The target is MT3158, an uncharacterized protein from Mycobacterium tuberculosis. Its site is an acidic stretch of loop and helix bordered by arginines, and the binder is an antibody Fv.

Target sequence: MVRETRVRVARVYEDIDPDDGQRVLVDRIWPHGIRKDDQRVGIWCKDVAPSKELREWYHHQPERFDEFASRYQEELHDSAALAELRKLTGRSVVTPVTATRHVARSHAAVLAQLLNGR

Starting design: VH: QVQLVQSGAEVKKPGASVKVSCKASGYDFLDHAIHWVRQAPGQGLEWMGYIIPGSGRKKYAQNFQDRVTMTRDTSISTAYMELSRLRSDDTAVYYCARSHPGTGFHDLAYWGQGTTVTVSS VL: DIVMSQSPSSLSASVGDRVTITCKSSQSVYFSKHKINLLAWYQQKPGKSPKLLIYWASNRASGVPDRFSGSGSGTDFTLTISSLQPEDFATYYCQQVLSRLTFGQGTKLEIK

In silico complex, binder last:
């Protein structure tokens, strides 16, 4: 079985499960209320986050999610940051984490889908 | 002030199901796991599983995997544990509990008052 | 699952005594990524919900008196009460929180 889910998503504020493997913060901005040494943040991979322009265009409008996901995937073509995340998935379970309240309609969910698809 | 308030006592027959509720207040319900722990009369604590309300992520103890369902309603900050195909040895006090603030792990700092479930033939 | 074994099952002691309770896990509960032992201790009095005493093997939870201390690493852990008080007579549980949380069977501490 080659295609087990290896990438999960969570809010950064959620309790750590050791089954999360490597937690990776995928937000451009450090989360409010999280200390620099907070154990819930593993690696900070801010460069994989969507551009400011794309994030502002999306602006929490759920009807735009499919187009957001498409444009975000285009931003990630040839991304060195995405390549680093793919390397991590080869070694362990990876859990992208985000401060976004509704994770299922977030860039972290798009990343998880993209990382699981290859 | 964190509070976990559970539903009242239940009496059930073997083969039935029970659903216990746990209403949370005093914190952001989405972020912290709600665990379920039971204690049969005169016995120790037995962990049953947890749910993380924001994501709906669940983990069940292996011996309850086939019989337990944990859910939540985020609009009313309430978690639920349903145990099916009850047997007399499921008679116990059932607790909900929340993780410890600031550790980032599943140490159980806040506990509900407990719900007595009696399964009698 | 990780099996947790406590010793002794019960003990009797007097106010002012120093007591120790041990807990052994079937596998290491050391989480190397964060360099912590994922082991907690709880106190439970009859008819009451459990109370968290110690997390990460040795850290006291808020409001827990200094006479409670935890120690150990890997698979072997100890809860120590340095000078028993009347309110300390209870049942004590260890718990690992590394994988599918499991409790020890409990240690009942009774007044002599």
């Amino acid at each position: 079985m080659v295609r087990e889910t290896r990438v999960r998503v969570a809010r950064v504020y959620e309790d750590i499960d050791p089954d999360d493997g490597q937690r990776v913060l995928v937000d451009r901005i450090w989360p409010h209320g999280i200390r620099k040494d907070d154990q819930r943040v593993g690696i900070w991979c801010k460069d994989v986050a969507p551009s400011k322009e794309l994030r502002e265009w999306y602006h929490h409008q759920p009807e735009r999610f499919d187009e957001f996901a498409s444009r975000y995937q285009e931003e990630l073509h040839d991304s060195a940051a995405l390549a680093e995340l793919r390397k991590l998935t080869g070694r362990s379970v990876v859990t992208p984490v985000t401060a976004t309240r509704h994770v299922a309609r977030s860039h972290a969910a798009v990343l998880a889908q993209l990382l699981n698809g290859r | 002030q964190v509070q976990l308030v559970q539903s009242g006592a239940e009496v059930k027959k073997p083969g039935a199901s029970v659903k216990v509720s746990c209403k949370a207040s005093g914190y952001d319900f989405l972020d912290h796991a709600i665990h379920w722990v039971r204690q049969a009369p005169g016995q120790g604590l037995e962990w049953m599983g947890y749910i993380i309300p924001g994501s709906g992520r669940k983990k069940y103890a292996q011996n309850f995997q086939d019989r337990v369902t944990m859910t939540r309603d985020t609009s009313i900050s309430t978690a639920y544990m349903e145990l099916s195909r009850l047997r007399s040895d499921d008679t116990a006090v059932y607790y909900c509990a929340r993780s410890h603030p600031g550790t980032g792990f599943h140490d159980l700092a806040y506990w509900g008052q407990g719900t007595t479930v009696t399964v009698s033939s | 699952d990780i099996v947790m074994s406590q010793s002794p099952s019960s003990l009797s002691a007097s106010v002012g005594d120093r007591v120790t309770i041990t807990c052994k896990s079937s596998q290491s509960v050391y989480f190397s990524k964060h360099k912590i032992n994922l082991l907690a201790w709880y106190q439970q009095k009859p008819g009451k919900s459990p109370k968290l005493l110690i997390y990460w093997a040795s850290n006291r939870a808020s409001g827990v008196p200094d006479r409670f201390s935890g120690s150990g690493s890997g698979t072997d852990f100890t809860l120590t009460i340095s000078s028993l008080q009347p309110e300390d007579f209870a049942t004590y549980y260890c718990q690992q929180v590394l994988s599918r949380l499991t409790f020890g069977q409990g240690t009942k501490l009774e007044i002599k």

All structures and outcomes here are computed, and none has been checked by experiment. Numbering runs sequentially along each chain and follows no antibody scheme.

In the starting model, the heavy-chain loops meet target R11, Y13 through D17, D19, D20 and R101, while the light-chain loops meet target P18, Q22 and Q39. Each round makes swaps in the reference, the best design so far, and is compared with it.

## Round 1: CDR-H3 and CDR-L1

Swapping T to D at heavy-chain position 103 and K to Q at light-chain position 33 is predicted to be a wash. Heavy-chain T103 only grazes target Q39, and the aspartate sits near the like charge of target D38. Light-chain 33 trades a hydrogen bond to target Q22 for one to the G21 backbone, while resting against Q22. Neither swap is kept.

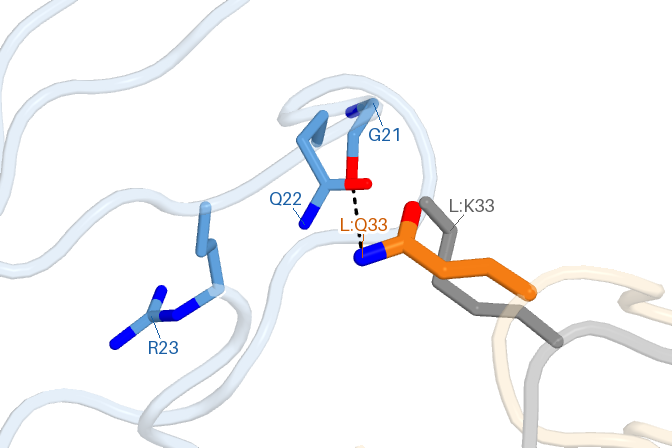
Light-chain K to Q at position 33 beside target G21, Q22 and R23, with the old side chain gray, the new one orange and target residues blue. These views use one predicted model apiece and draw its polar contacts as dashes; the text counts only contacts that most of the models share.

## Round 2: CDR-H1 and CDR-H2

Modelling heavy-chain A to N at position 33, S to Y at 55 and K to N at 59 suggests far poorer binding. In the reference, the heavy-chain A33 backbone hydrogen-bonds to target D15, S55 brushes target E14, and K59 forms salt bridges with target D17 and D19. The variant cannot be placed reliably and is dropped. Lost charge pairing or crowding could be responsible.

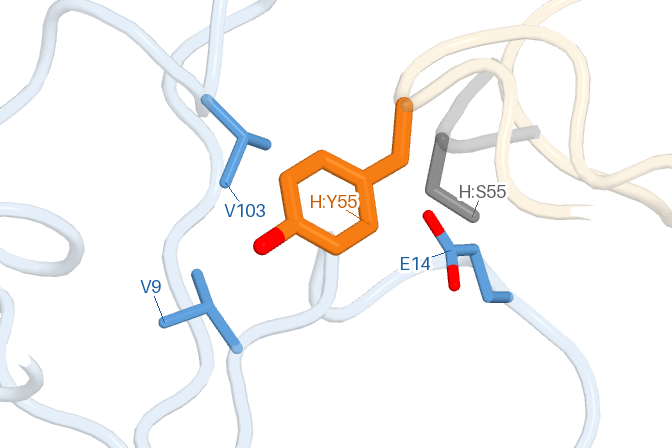
Heavy-chain S to Y at position 55, with target V9, E14 and V103.

## Round 3: CDR-H3

With G to E at heavy-chain position 104, the design is expected to bind about as well as the reference. The backbone hydrogen bond with target I16 survives. The new side chain lies against target R40 but also near D38, so repulsion may cancel the added packing. Glycine stays.

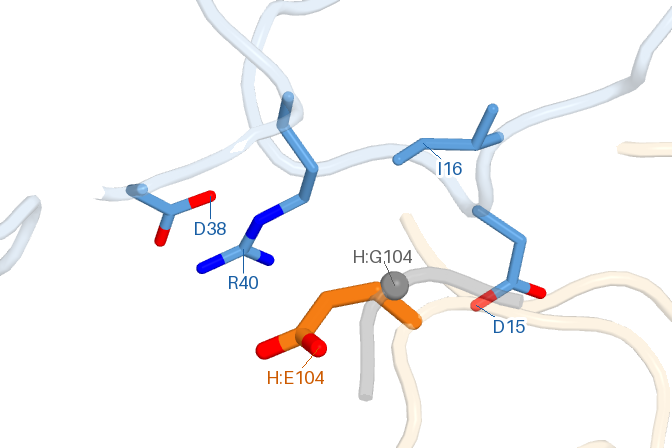
Heavy-chain G to E at position 104, with target I16, D38 and R40.

## Round 4: CDR-H1 and CDR-H2

As we read the prediction, heavy-chain D to W at position 28 with R to Y at 57 is a large loss for binding. The original residues form salt bridges with target R101 and D20, respectively, which neutral aromatics cannot reproduce. No dependable pose emerges, and the cost cannot be assigned to either swap. Both are discarded.

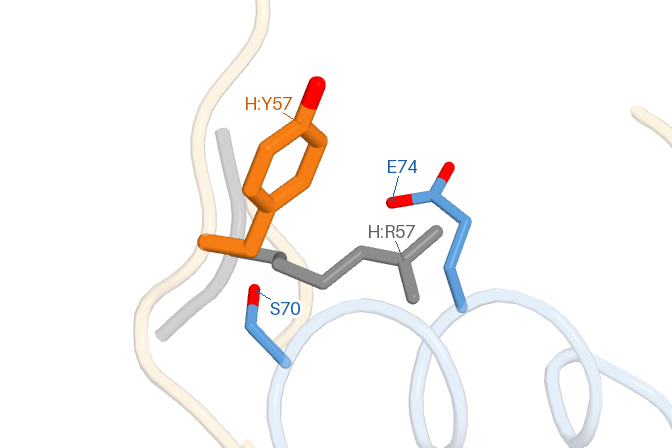
Heavy-chain R to Y at position 57, with target S70 and E74 and the old binder laid onto the new pose.

## Round 5: CDR-L1

The computed effect of H to N at light-chain position 34 is neutral for binding. Histidine rests against target Q39, whereas asparagine hydrogen-bonds to it. Neighboring light-chain K33 loses its bond to target Q22, so the exchanges may balance. The reference stands.

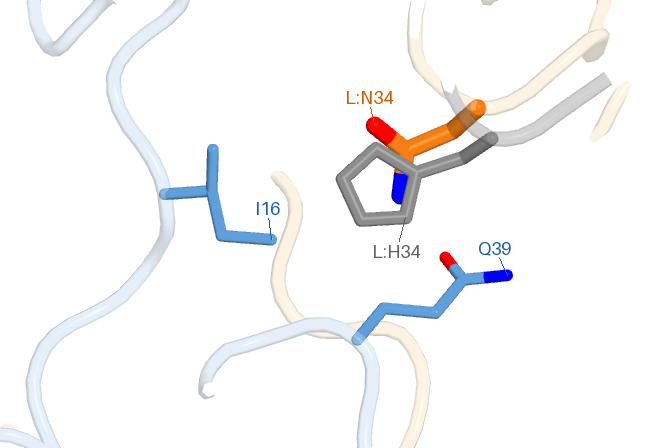
Light-chain H to N at position 34, with target I16 and Q39.

## Round 6: CDR-H1 and CDR-H3

Our model estimates that heavy-chain H to S at position 32 with H to N at 106 diminishes binding. Both histidines adjoin target D15, the first only lightly and the second packed against it. Smaller side chains may leave that aspartate less well enclosed, though the new pose is too uncertain to tell. The pair is dropped.

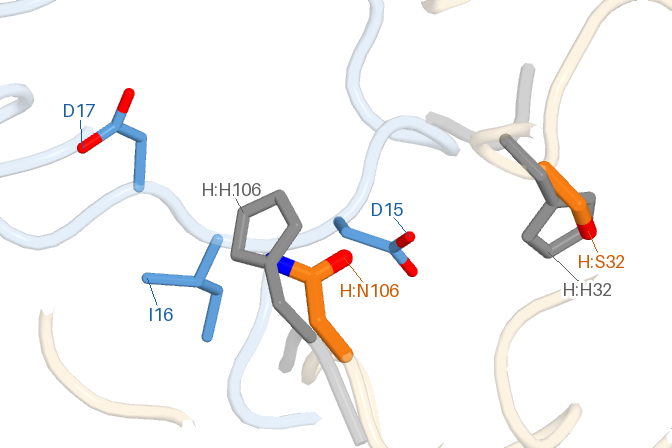
Heavy-chain H to N at position 106 and H to S at 32, with target D15, I16 and D17.

## Round 7: CDR-H3 and CDR-L1

Swapping S to R at heavy-chain position 99 and H to Y at light-chain position 34 is a predicted setback. The serine hydrogen-bonds to target D15, and the histidine leans on target Q39. Arginine complements aspartate in charge but may not fit where serine does. The variant has no trustworthy pose to check this against, and neither swap is kept.

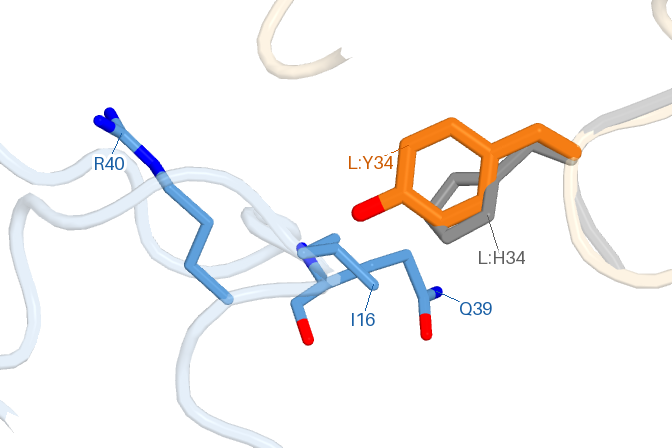
Light-chain H to Y at position 34, with target I16, Q39 and R40 and the old binder laid onto the new pose.

## Round 8: CDR-H2

Modelling R to M at heavy-chain position 57 suggests poorer binding. Methionine is long and flexible like arginine but cannot form its salt bridge with target D20, and the binder's placement becomes uncertain. A nonpolar side chain may be ill suited to this polar patch. Arginine stays.

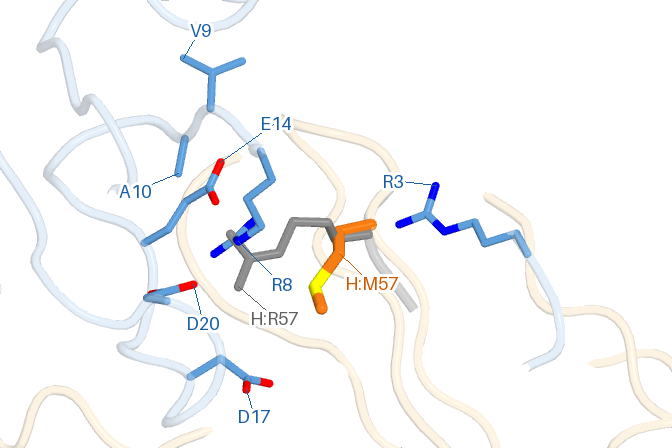
Heavy-chain R to M at position 57, with target residues including R8, E14, D17 and D20.

## Round 9: CDR-H3

With G to I at heavy-chain position 104, the design is predicted to be a stronger binder. The backbone hydrogen bond with target I16 remains, and the new side chain now packs against that same residue. The gain probably comes from covering a hydrophobic spot without bringing a negative charge toward target D38. This variant becomes the reference.

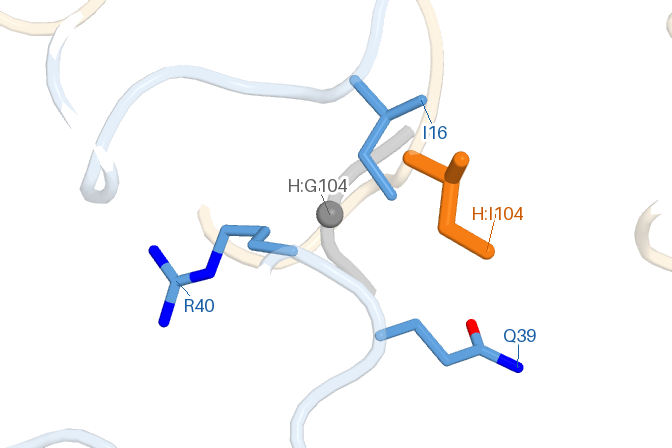
Heavy-chain G to I at position 104, with target I16, Q39 and R40.

## Round 10: CDR-H3

Going by the prediction, I to Y at heavy-chain position 104 is a non-event for binding. Tyrosine keeps the backbone bond and packing with target I16 and also reaches R40, while heavy-chain H32 loses a hydrogen bond to target D15. There seems to be room for a ring but no net benefit, so isoleucine stays.

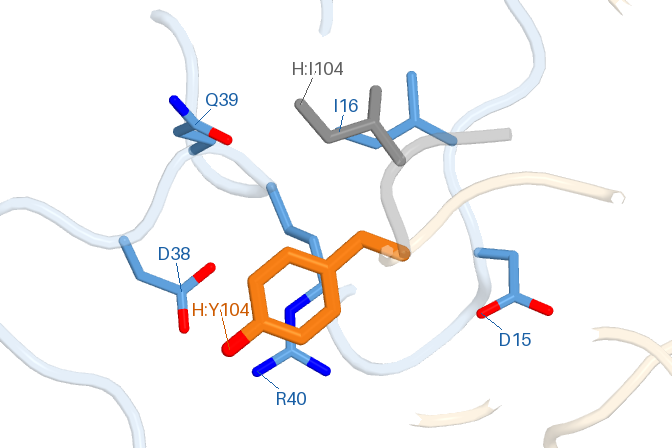
Heavy-chain I to Y at position 104, with target I16, D38, Q39 and R40.

## Round 11: CDR-H2

The computed effect of R to Q at heavy-chain position 57 is neutral. In this reference, the arginine pairs with target E14 and D20 but also presses against the positive R8. Glutamine instead contacts target V9 and hydrogen-bonds to its backbone. That bond and the relief of repulsion may offset the lost salt bridges. Methionine's side chain cannot make such a bond, although its trial uses an earlier reference. The swap is not kept.

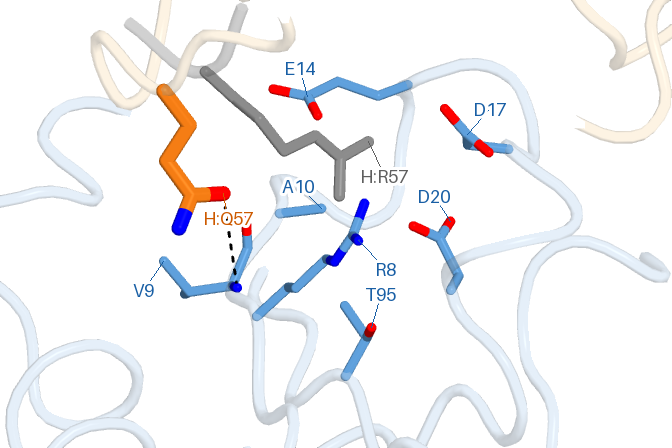
Heavy-chain R to Q at position 57, with target R8, V9, E14 and D20.

## Round 12: CDR-H2 and CDR-L3

Our model estimates that heavy-chain I to N at position 52 and K to I at 58, with light-chain V to I at 97, greatly boost binding. Heavy-chain 52 still lies against target E14, heavy-chain 58 still has no lasting target contact, and light-chain 97 still only skims target P18. Elsewhere, heavy-chain S55 gains a backbone hydrogen bond to target E14, and heavy-chain H106 gains packing on target D15.

Asparagine may be a better neighbor for a glutamate, or the loops may settle differently. These modest changes do not fully explain the size of the gain, and no swap can be credited alone. All three enter the reference.

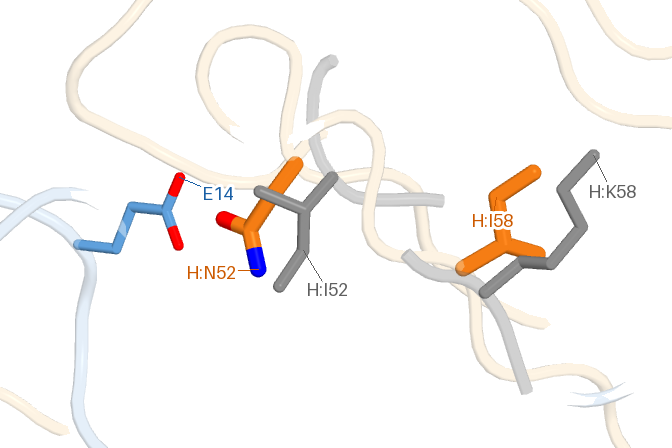
Heavy-chain I to N at position 52 and K to I at 58, with target E14.

## Round 13: CDR-H1 and CDR-L1

Swapping L to D at heavy-chain position 30 and F to I at light-chain position 31 is predicted to be a major setback. Leucine's packing against target R11 and R101 gives way to a salt bridge with R101. Light-chain 31 still touches target P18, but without an aromatic face to lay against the proline. The new charge pair apparently cannot repay what is lost, and both swaps are dropped.

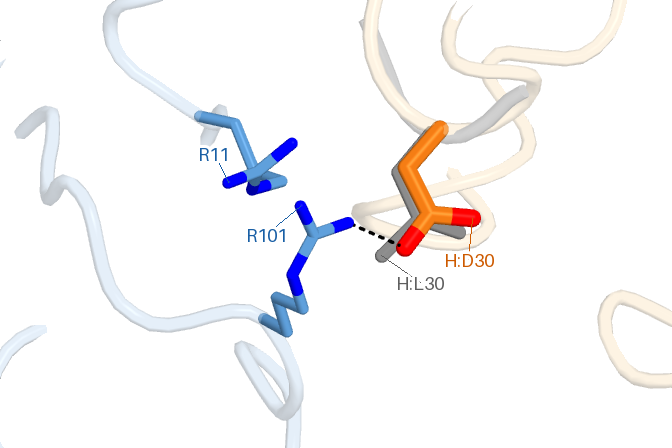
Heavy-chain L to D at position 30, with target R11 and R101.

## Round 14: CDR-H3

Modelling I to E at heavy-chain position 104 suggests poorer binding. Glutamate keeps the backbone bond with target I16 and the contact with R40, and adds a salt bridge with R35. However, it stops packing against I16 and approaches the negative D38, which probably outweighs that bridge. This agrees with round 3, where glutamate only matches glycine. Isoleucine stays.

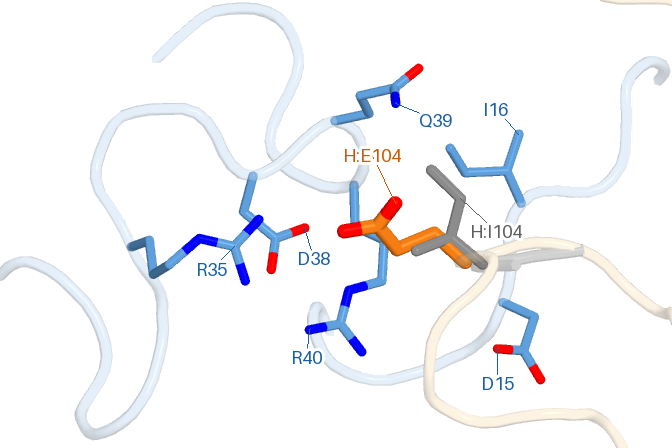
Heavy-chain I to E at position 104, with target I16, R35, D38 and R40.

## Round 15: CDR-H1 and CDR-H3

With heavy-chain L to E at position 30, F to W at 105 and H to Y at 106, the design is expected to be a far weaker binder. Position 30 again trades packing against target R11 and R101 for a salt bridge with R101. Tryptophan extends its predecessor's contact from target I16 to P18, and tyrosine from target D15 to D17.

As in round 13, the hydrogen bonds from heavy-chain H32 to target D15 and light-chain K33 to target Q22 disappear. The shared acid at position 30 is a suspect, but it is never tested alone. Nothing is carried forward.

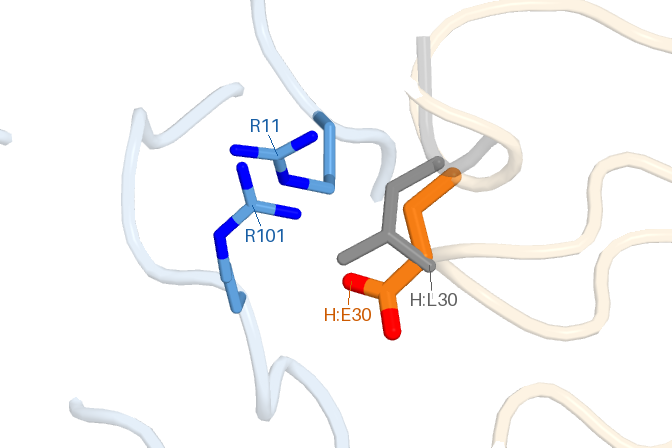
Heavy-chain L to E at position 30, with target R11 and R101.

## Round 16: CDR-H3

As we read the prediction, I to Y at heavy-chain position 104 makes little difference in the current reference. The backbone bond holds, while packing shifts from target I16 and R40 to D38, Q39 and R40. This may compensate for the loss of heavy-chain H32 and H106 contacts with target D15. The reference stands.

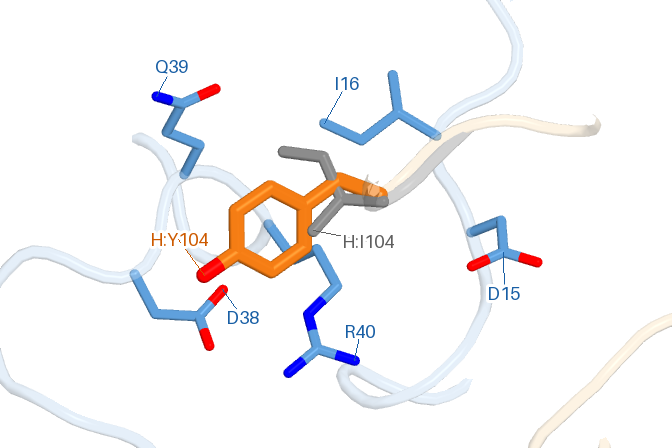
Heavy-chain I to Y at position 104, with target D15, I16, D38, Q39 and R40.

## Round 17: CDR-H2, CDR-H3 and CDR-L3

The computed effect of heavy-chain N to A at position 52 and I to Q at 104, with light-chain L to Q at 101, is neutral. Alanine hardly reaches target E14, and light-chain 101 makes no stable contact either way. Heavy-chain Q104 gives up packing on target I16 but keeps the backbone bond and R40 contact, and hydrogen-bonds to target D38 and the Q39 backbone. Polar bonds may be standing in for lost packing. None of the swaps is kept.

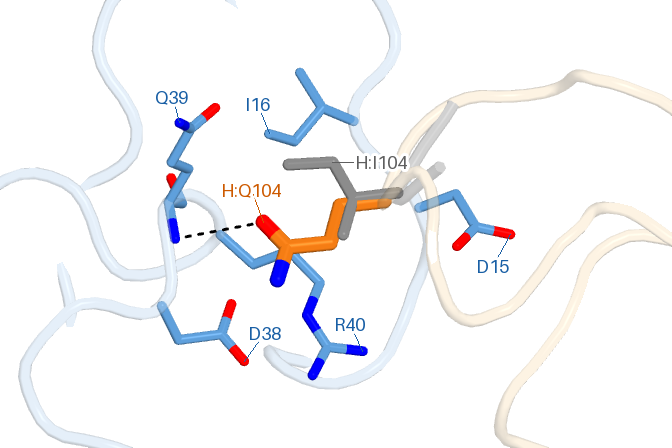
Heavy-chain I to Q at position 104, with target I16, D38, Q39 and R40.

## Round 18: CDR-H1 and CDR-H2

Our model estimates that heavy-chain D to Y at position 31, H to K at 32 and I to Q at 58 diminish binding. Position 31 still meets target Y13 but loses its salt bridge with target R11. Lysine turns the hydrogen bond to target D15 into a salt bridge, and position 58 gains a backbone bond to target R8. Heavy-chain D28 and L30 also let go of target R101 and R11, respectively, so a looser hold on these arginines may explain the result. The set is dropped.

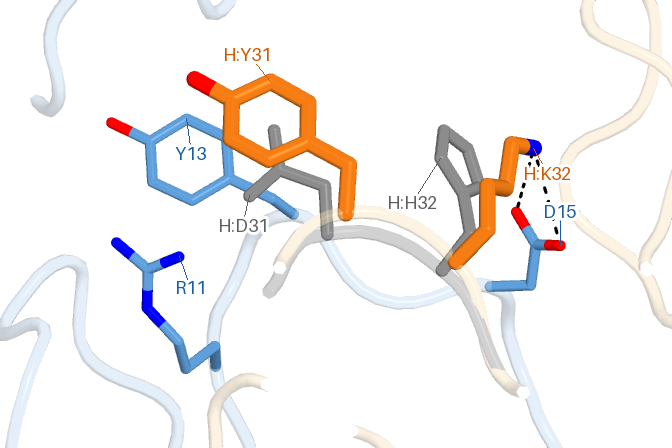
Heavy-chain D to Y at position 31 and H to K at 32, with target R11, Y13 and D15.

## Round 19: CDR-H2 and CDR-L3

Swapping G to L at heavy-chain position 56 and L to F at light-chain position 101 is predicted to be a slight improvement. Heavy-chain 56 has no consistent target contact before or after, and light-chain 101 goes from none to just grazing target D17. The contacts do not explain the small gain. Both swaps are kept.

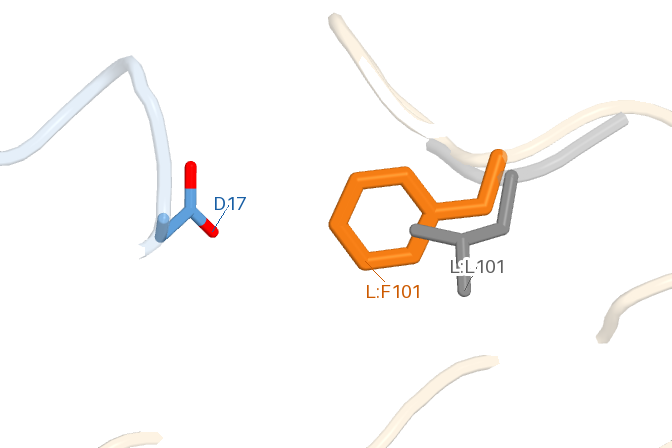
Light-chain L to F at position 101, with target D17.

## The resulting design

The round 19 variant is the best overall, with a confidently modelled interface and far better predicted binding than the start. It carries heavy-chain I to N at position 52, G to L at 56, K to I at 58 and G to I at 104, plus light-chain V to I at 97 and L to F at 101.

Final design: VH: QVQLVQSGAEVKKPGASVKVSCKASGYDFLDHAIHWVRQAPGQGLEWMGYINPGSLRIKYAQNFQDRVTMTRDTSISTAYMELSRLRSDDTAVYYCARSHPGTIFHDLAYWGQGTTVTVSS VL: DIVMSQSPSSLSASVGDRVTITCKSSQSVYFSKHKINLLAWYQQKPGKSPKLLIYWASNRASGVPDRFSGSGSGTDFTLTISSLQPEDFATYYCQQILSRFTFGQGTKLEIK

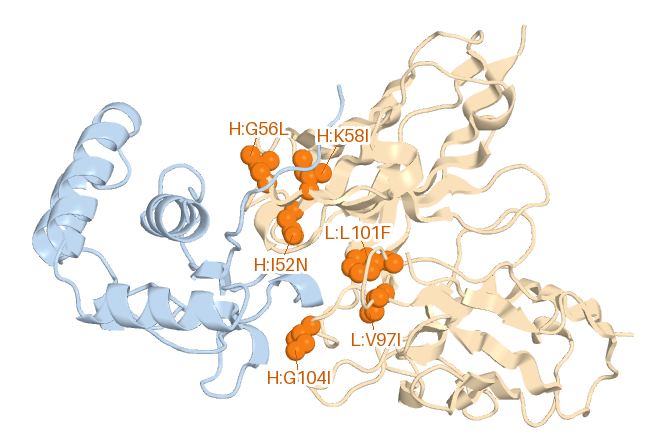
The final complex, with the target pale blue, the binder pale orange and side chains that differ from the start as orange spheres.

## What this target wants

The predictions favor a hydrophobic center surrounded by polar partners. The clearest evidence is at heavy-chain 104, whose backbone bonds to target I16 and whose side chain does best when substantial and uncharged. Isoleucine outperforms glycine and glutamate, tyrosine matches it, and glutamine is tolerated in combination. Heavy-chain F105 also covers target I16, while light-chain F31 and L98 cover target P18.

Around this center, the favored design offers hydrogen bonds and positive charge to the target's acids. Heavy-chain H32, S99 and H106 surround target D15, heavy-chain N52 and S55 meet target E14, and heavy-chain Y50, R57 and K59 between them engage target D17, D19 and D20. Heavy-chain 57 appears to need polarity more than charge. Target R11 and R101 are held by acidic heavy-chain D28 and D31 with nonpolar L30 between them. The round 12 swaps are best kept as a set.

The predictions disfavor glutamate in place of isoleucine at heavy-chain 104 and methionine at heavy-chain 57. Less firmly, because the evidence comes from combined swaps, they argue against an acid at heavy-chain 30, removing the charges at heavy-chain 28, 31 or 59, and resizing the binder residues around target D15.